The surface this binder covers has two parts: an extended loop, where hydrophobic side chains lie between basic ones, and a neighbouring helical face with a nonpolar patch bordered by charges. It belongs to the target, eukaryotic translation initiation factor 2 subunit 2 from Nematoda.

Here is the target sequence: MREKNPDMATGEKKKFIMRPPQVLRVGTKKTAFANFAEICKSLKRTPKHLLAFLLAELGTSGSIDGNDQLIIKGRFQQKHIESVLRKYIKEYVTCHTCKSADTVLQKDTRLFFLQCETCGSRCSVATIKSGFQAVTTRRAQARAAAP

We start from this 67-residue minibinder: QYYPLLELIRRIARENGDEDAYFFFWLFLQQNGIKTITIEEILEILRENPDNPYFRKILKYLEKYFQ

Structure prediction before any mutation:
Amino acid sequence: MREKNPDMATGEKKKFIMRPPQVLRVGTKKTAFANFAEICKSLKRTPKHLLAFLLAELGTSGSIDGNDQLIIKGRFQQKHIESVLRKYIKEYVTCHTCKSADTVLQKDTRLFFLQCETCGSRCSVATIKSGFQAVTTRRAQARAAAP
Amino acid sequence: QYYPLLELIRRIARENGDEDAYFFFWLFLQQNGIKTITIEEILEILRENPDNPYFRKILKYLEKYFQ
């Protein structure tokens, strides 16, 4: 068998090419991340996990609508969403040892691990909890309520 | 780190104010397990994906650099 080109090294897997976040204004107070579901598929991560990180980093709330778009409270630009995505990818998608993106997140007991399928490295990663935002949100809400 | 070529491409993208295009092109290489690559292979990948804004931008920068 001849040496195969590195882009064929995984053989049967389709190549995913991530597109930029499509960020649209929704009314005066909201932002839609229109291709959120496609990006989750490109990163091989659950919408729940990426959603939790995005909301925590943006310091806001949001939900997925009937068209699989993520609707976020607040106005955010595409480049801001891209910056948050870069942070997510660096922490939860690429191997901290060899930088391969061929990784899976695995829950083991109470911890999440990033398992690299390329080098075999297994690294703990921070758990994303909705509670982190609750502490900050409660102080922000109290501050807004007490003018 | 492992390719002088990738560092050159990163610098070219940064000089054009386009760190995001480089980052997401680099992510493509990582997602597909690409560890060794030539400039010719990079150009082919970019040309095969003209609808991707990141790839189109990188291609434009590289074509001007390597005229």

All structures and binding effects here are computed rather than measured, and they may be mistaken. Each candidate makes one change to the incumbent, the best design so far, and is compared with it.

Would you estimate that Thr36Leu improves, impairs or maintains binding? It likely maintains it. Position 36 lies in a binder loop, where neither threonine nor leucine keeps steady contact with the target, so the added hydrophobic bulk seems to have nothing to cover. The starting design remains the incumbent.

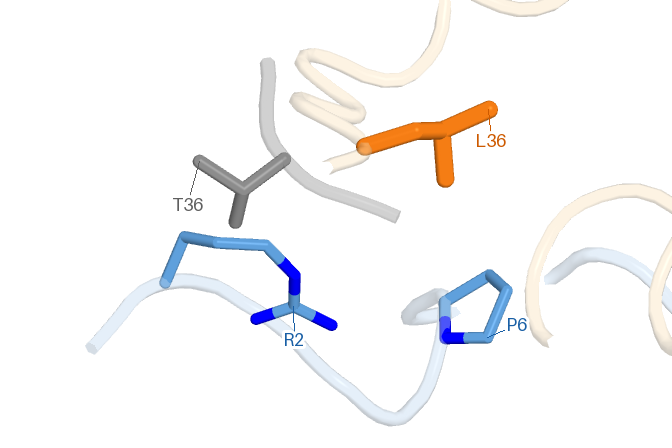
Thr36Leu, with the old side chain in gray, the new one in orange, and target Arg2 and Pro6 in blue. The close-ups each come from a single predicted structure, whose polar contacts are dashed; the discussion ignores those that don't recur across predictions.

Is Phe23Glu deleterious to binding? Yes, the prediction is severely deleterious, and we drop it. From binder helix 2, Phe23 rests against target Arg86, Ile89 and Lys90; with glutamate, the complex cannot be modelled with confidence. An acid may look suited to those basic neighbours, but arginine and lysine also have long hydrocarbon stems, which probably join the isoleucine in making a seat for the ring.

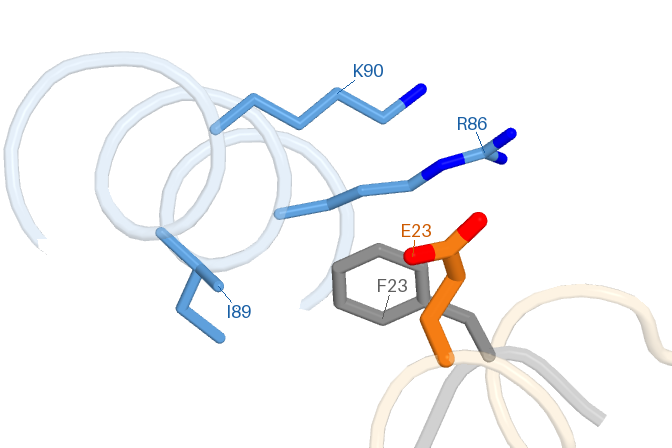
Phe23Glu, shown with target Arg86, Ile89 and Lys90.

Should we expect Asn49His to boost binding? No, expect about the same. Both side chains lie against target Ile17 from a binder loop. Nearby, binder Asp51 gains a salt bridge to target Arg19 without evident benefit, so the incumbent stands.

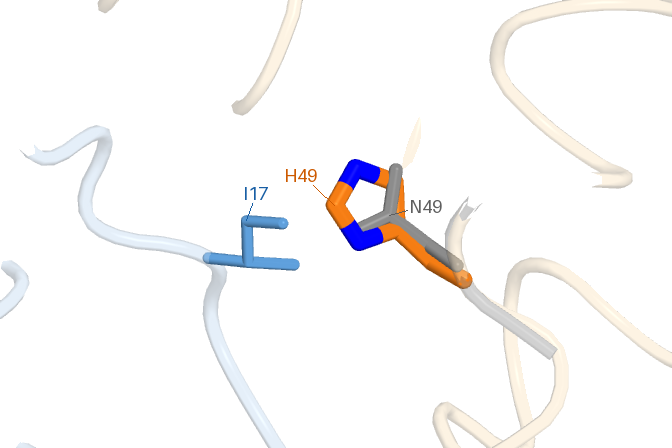
Asn49His, shown with target Ile17.

Which label fits Thr36Ser: beneficial, detrimental or neutral? Neutral, by prediction. Where threonine has no lasting contact, serine forms a hydrogen bond from its backbone to target Asn5. Such a bond may do little more than replace one to water. We keep threonine.

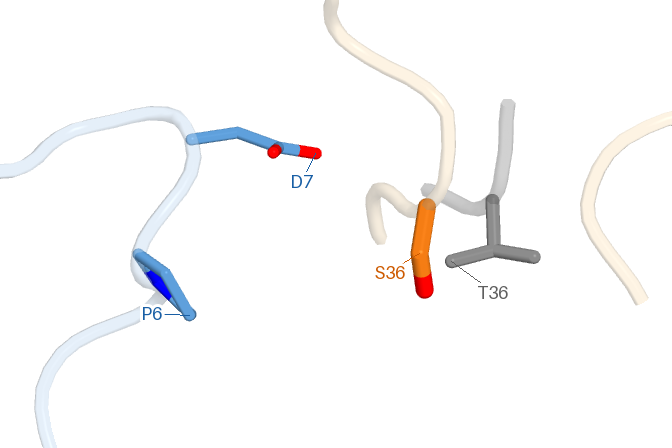
Thr36Ser, with target Pro6 and Asp7 in view.

Does Leu27Phe make this a weaker binder? No, it is predicted to make a stronger one. Leucine in binder helix 2 contacts target Ile89, while phenylalanine also reaches Met18, Leu43, Val93 and Thr94. The larger ring appears to fill a hydrophobic hollow that leucine leaves partly empty. Among other shifts, binder Asn32 gains a hydrogen bond to the backbone of target Phe16. This candidate becomes the incumbent.

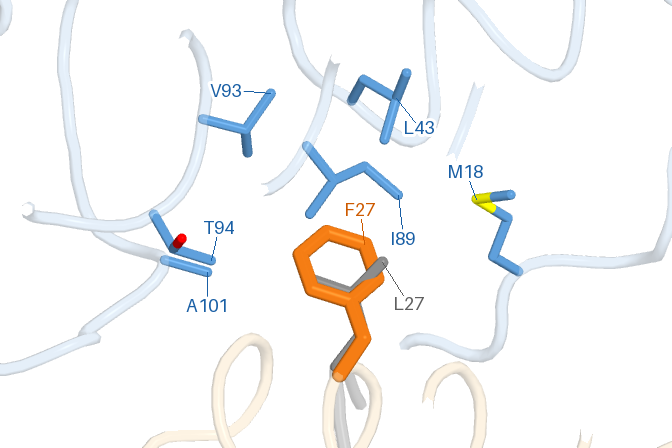
Leu27Phe, shown with target Met18, Leu43, Ile89, Val93 and Thr94.

How does Asn49Tyr compare with the incumbent? It probably matches it. Tyrosine leans on target Ile17 just as asparagine does, so the larger side chain finds no new partner from this loop. Asparagine stays.

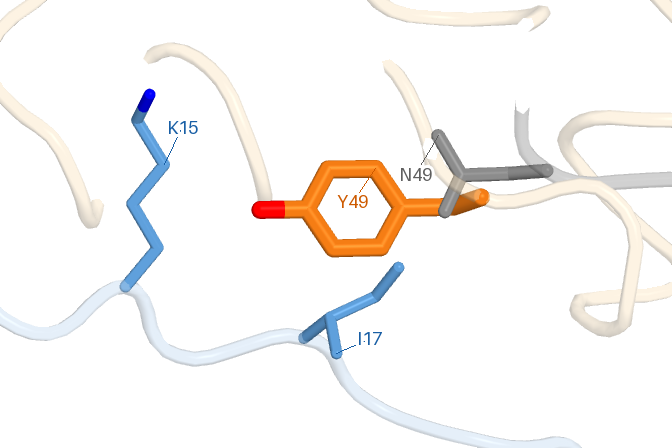
Asn49Tyr, shown with target Lys15 and Ile17.

Does Glu44Arg improve, impair or maintain binding? It likely maintains it. Glutamate in binder helix 3 has no stable partner on the target, and arginine only grazes target Gly11. Even a charge reversal seems to matter little at this fringe, and we leave it behind.

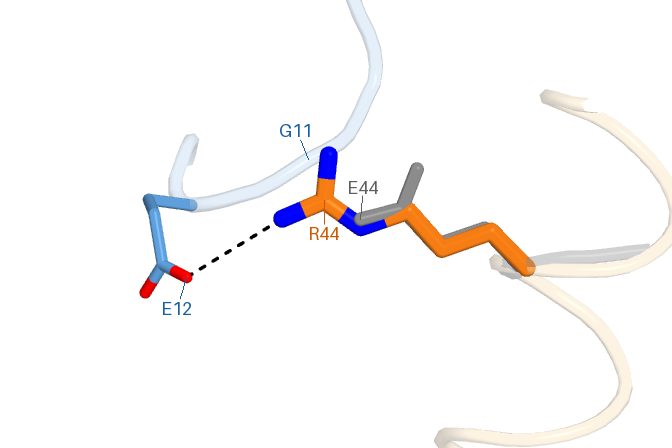
Glu44Arg, with the old binder laid onto the new pose and target Gly11 and Glu12 drawn.

Is Lys35Glu harmful to binding? Yes, it is predicted to be, so lysine stays. Neither residue holds a contact with the target from this binder loop, but the hydrogen bond between binder Asn32 and the backbone of target Phe16 disappears. The effect may be indirect; the contacts do not show how it arises.

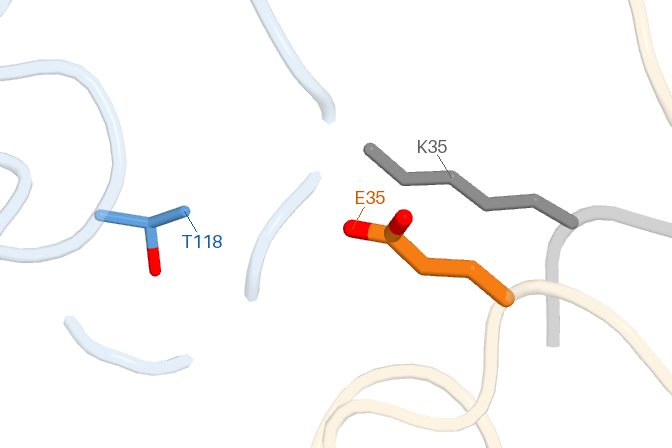
Lys35Glu, with target Thr118 in view.

Should we expect a boost from Trp26Gln? No, expect a decline. Tryptophan in binder helix 2 lies against target Thr94 and Lys99, and glutamine keeps neither contact. A broad, flat indole presumably covers that surface in a way a small, flexible amide cannot. We retain tryptophan.

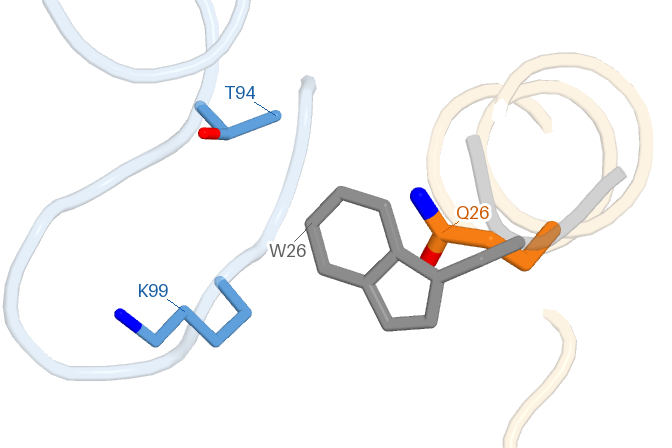
Trp26Gln, shown with target Thr94 and Lys99.

Would you call Pro53Ser beneficial, detrimental or neutral? The prediction is beneficial, and we have a new incumbent. Proline in binder helix 4 sits against target Pro20, which serine merely brushes. Binder Asn49 also eases off target Ile17, while binder Phe24 gains contact with target Leu85. Removing proline's rigid ring may let the binder settle differently, though the local contacts alone do not explain the gain.

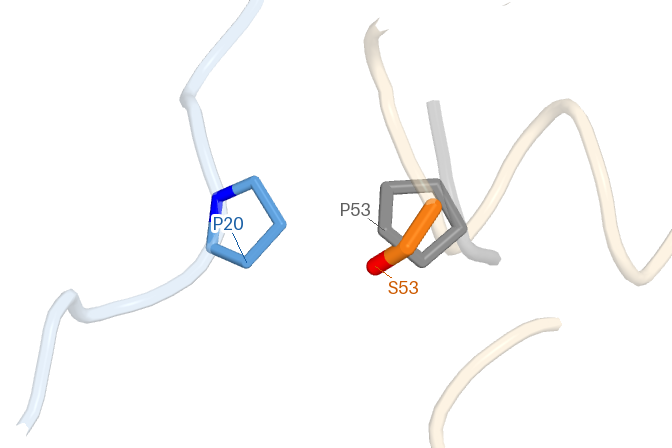
Pro53Ser, shown with target Pro20.

Does Glu44Leu weaken the binder? No, predicted binding is essentially unchanged. Leucine, like glutamate, finds no steady hold on the target from helix 3. The contact between binder Phe24 and target Leu85 lapses without apparent cost, which cautions us against giving it much weight. The incumbent stands.

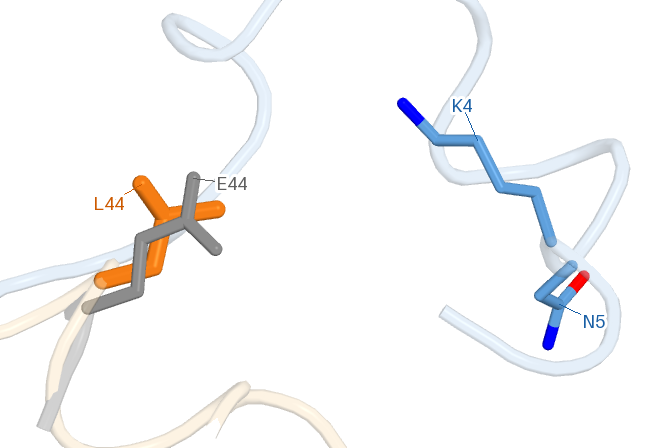
Glu44Leu, with target Lys4 and Asn5 in view.

How does Phe55Asn fare against the incumbent? It probably underperforms, and we discard it. Phenylalanine in binder helix 4 covers target Ile17. Asparagine gives up that contact, and binder Asn52 loses its hydrogen bond to the backbone of target Met18. The ring may both bury the isoleucine and hold the neighbouring polar groups in register.

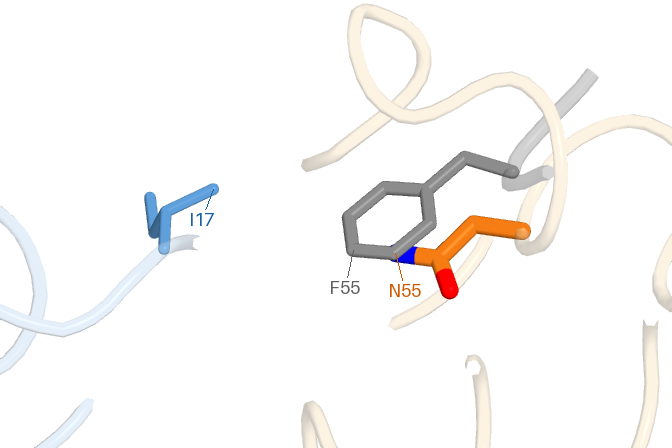
Phe55Asn, shown with target Ile17.

What is your estimate for Asn49Glu: improved, impaired or maintained binding? Likely impaired. The incumbent's asparagine only skims target Ile17, and glutamate makes fuller contact, so lost packing is no explanation. Since histidine and tyrosine are tolerated here in earlier candidates, the negative charge is a plausible culprit, perhaps because it is costly beside a nonpolar side chain. We keep asparagine.

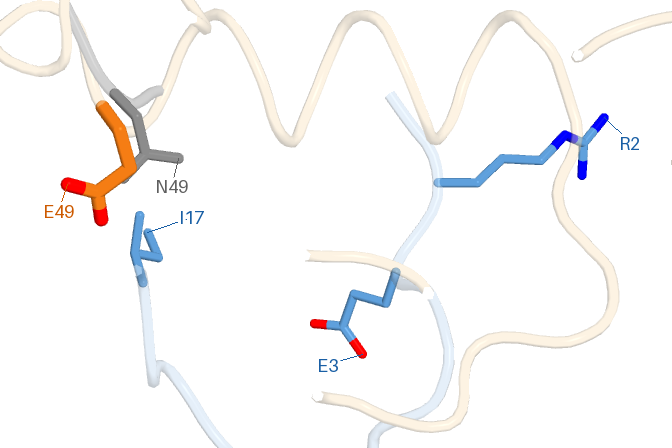
Asn49Glu, shown with target Arg2, Glu3 and Ile17.

Is Glu44Asn deleterious? No, it is predicted to be neutral, and glutamate stays. Neither side chain engages the target steadily. Acidic, basic, hydrophobic and neutral polar residues all fare alike here, as we would expect of a position that contributes little to the interface.

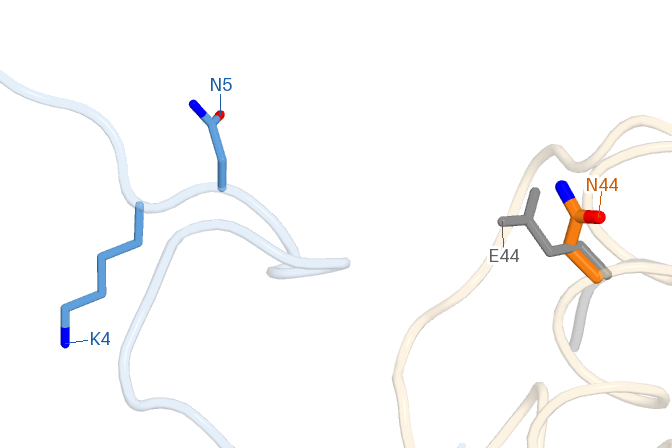
Glu44Asn, with target Lys4 and Asn5 in view.

Should we expect Tyr54Trp to boost binding? Yes, a boost is likely in the modelled complex. Tyrosine in binder helix 4 contacts target Pro20 and Glu82, with a hydrogen bond to the latter. Tryptophan preserves all this and extends to target Met18, Arg19 and Pro21. The indole seems to suit both jobs, offering an NH to the carboxylate and a wide face to the prolines. Binder Phe24 meanwhile trades target Met18 for Arg86. We carry this change forward.

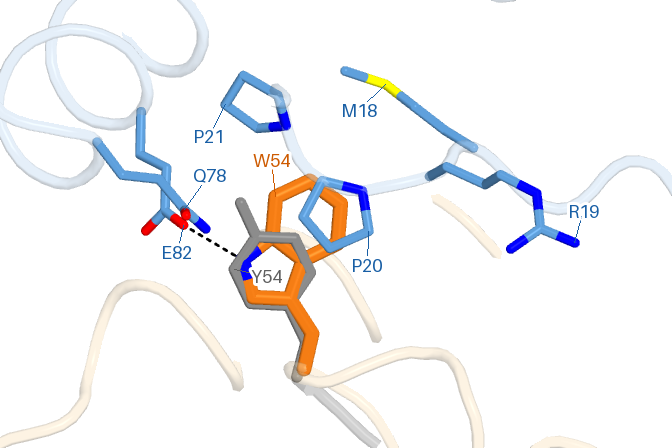
Tyr54Trp, shown with target Met18, Arg19, Pro20, Pro21 and Glu82.

Is Asn32Asp best labelled beneficial, detrimental or neutral? Strongly detrimental, by prediction. Asparagine in binder helix 2 nestles against target Lys15 and Phe16 and hydrogen-bonds to the Phe16 backbone. Aspartate retains only a glancing touch on Lys15, and binder Phe28 loses contact with that lysine. The shapes are nearly identical, but aspartate has a charge and lacks the amide donor, which probably costs it the backbone bond. Asparagine stays.

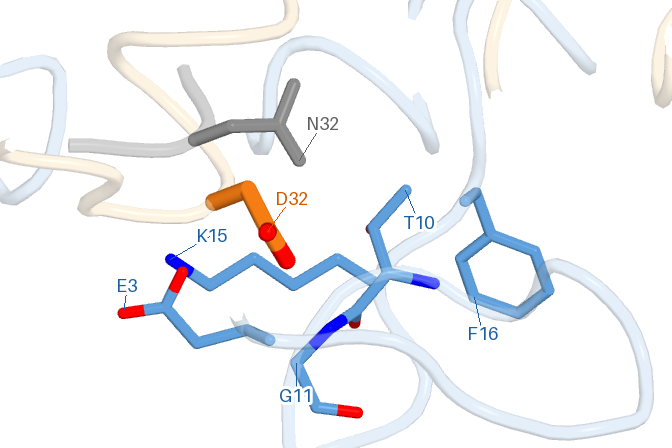
Asn32Asp, shown with target residues including Lys15 and Phe16.

Does Phe23Tyr make a weaker binder? Yes, it is predicted to, and we keep phenylalanine. Tyrosine still meets target Arg86 and Ile89 but no longer Lys90. Taken with the glutamate result, this suggests a seat that prefers a wholly nonpolar ring, where even a hydroxyl is unwelcome.

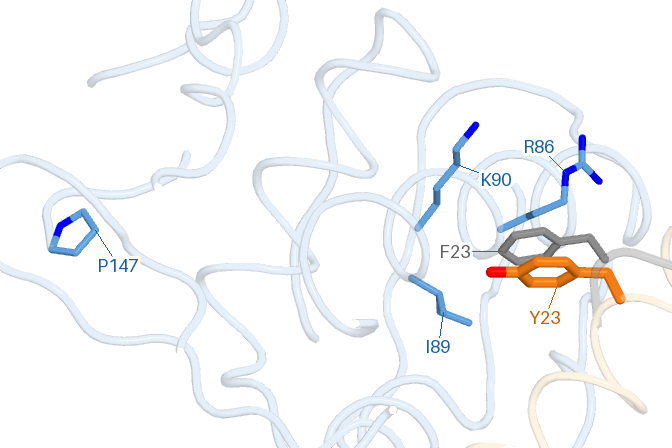
Phe23Tyr, shown with target Arg86, Ile89 and Lys90.

How does Phe28Tyr measure up to the incumbent? It probably matches it, so we do not adopt it. Phenylalanine in binder helix 2 spans target Lys15, Phe16 and Ile17, and tyrosine keeps the hydrophobic partners, Phe16 and Ile17. That packing may be enough, with the hydroxyl better accommodated here than at binder position 23.

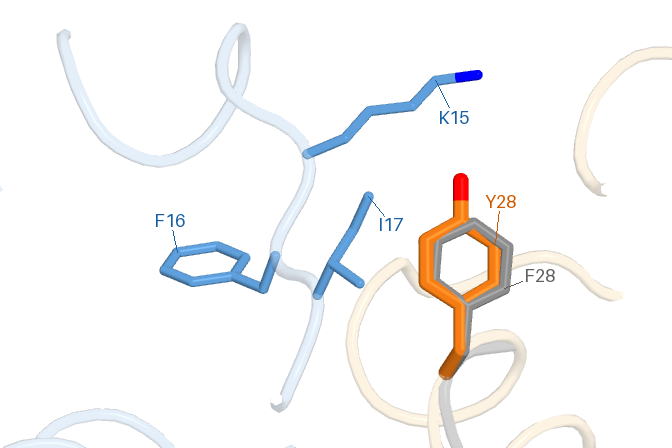
Phe28Tyr, shown with target Lys15, Phe16 and Ile17.

On the present incumbent, does Asn49Tyr improve, impair or maintain binding? It likely maintains it. Tyrosine turns asparagine's faint touch on target Ile17 into real packing, but perhaps adds little because binder Phe28 and Phe55 already cover that residue. The incumbent stands.

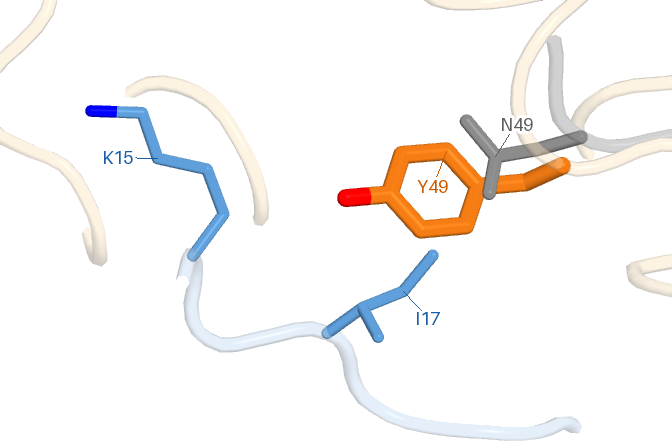
Asn49Tyr on the present incumbent, shown with target Lys15 and Ile17.

The best design overall carries Leu27Phe/Pro53Ser/Tyr54Trp. It is predicted to bind far better than the start, and its interface is modelled with confidence.

Here is its sequence: QYYPLLELIRRIARENGDEDAYFFFWFFLQQNGIKTITIEEILEILRENPDNSWFRKILKYLEKYFQ

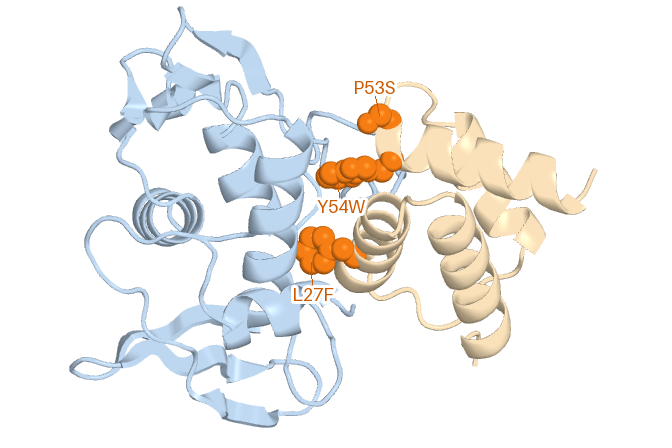
The whole final complex, with the target in pale blue, the binder in pale orange and the Leu27Phe/Pro53Ser/Tyr54Trp side chains as orange spheres.

So what does this target want from a binder? The predictions favor an aromatic face on binder helix 2: an unsubstituted phenyl ring at 23 against target Arg86, Ile89 and Lys90, tryptophan at 26 over Thr94 and Lys99, and phenylalanine at 27 among Met18, Leu43, Ile89 and Val93. Along the target's loop, they favor phenylalanine or tyrosine at binder position 28 and phenylalanine at 55 to cover target Ile17. At binder position 54 they prefer tryptophan, which spans target Met18 to Pro21 while bonding to Glu82, with serine rather than proline just before it.

They also favor a neutral amide at binder position 32, bonded to the backbone of target Phe16. Binder Phe24, Asn52 and the salt-bridging Asp18 and Asp20 take part in the modelled interface too, though no candidate tests them. The changes tried at binder positions 36 and 44 make little predicted difference, nor do rings at 49. What the predictions tell us to avoid is replacing the interface aromatics with small polar side chains, adding a hydroxyl at binder position 23, or putting an acid at 23, 32, 35 or 49.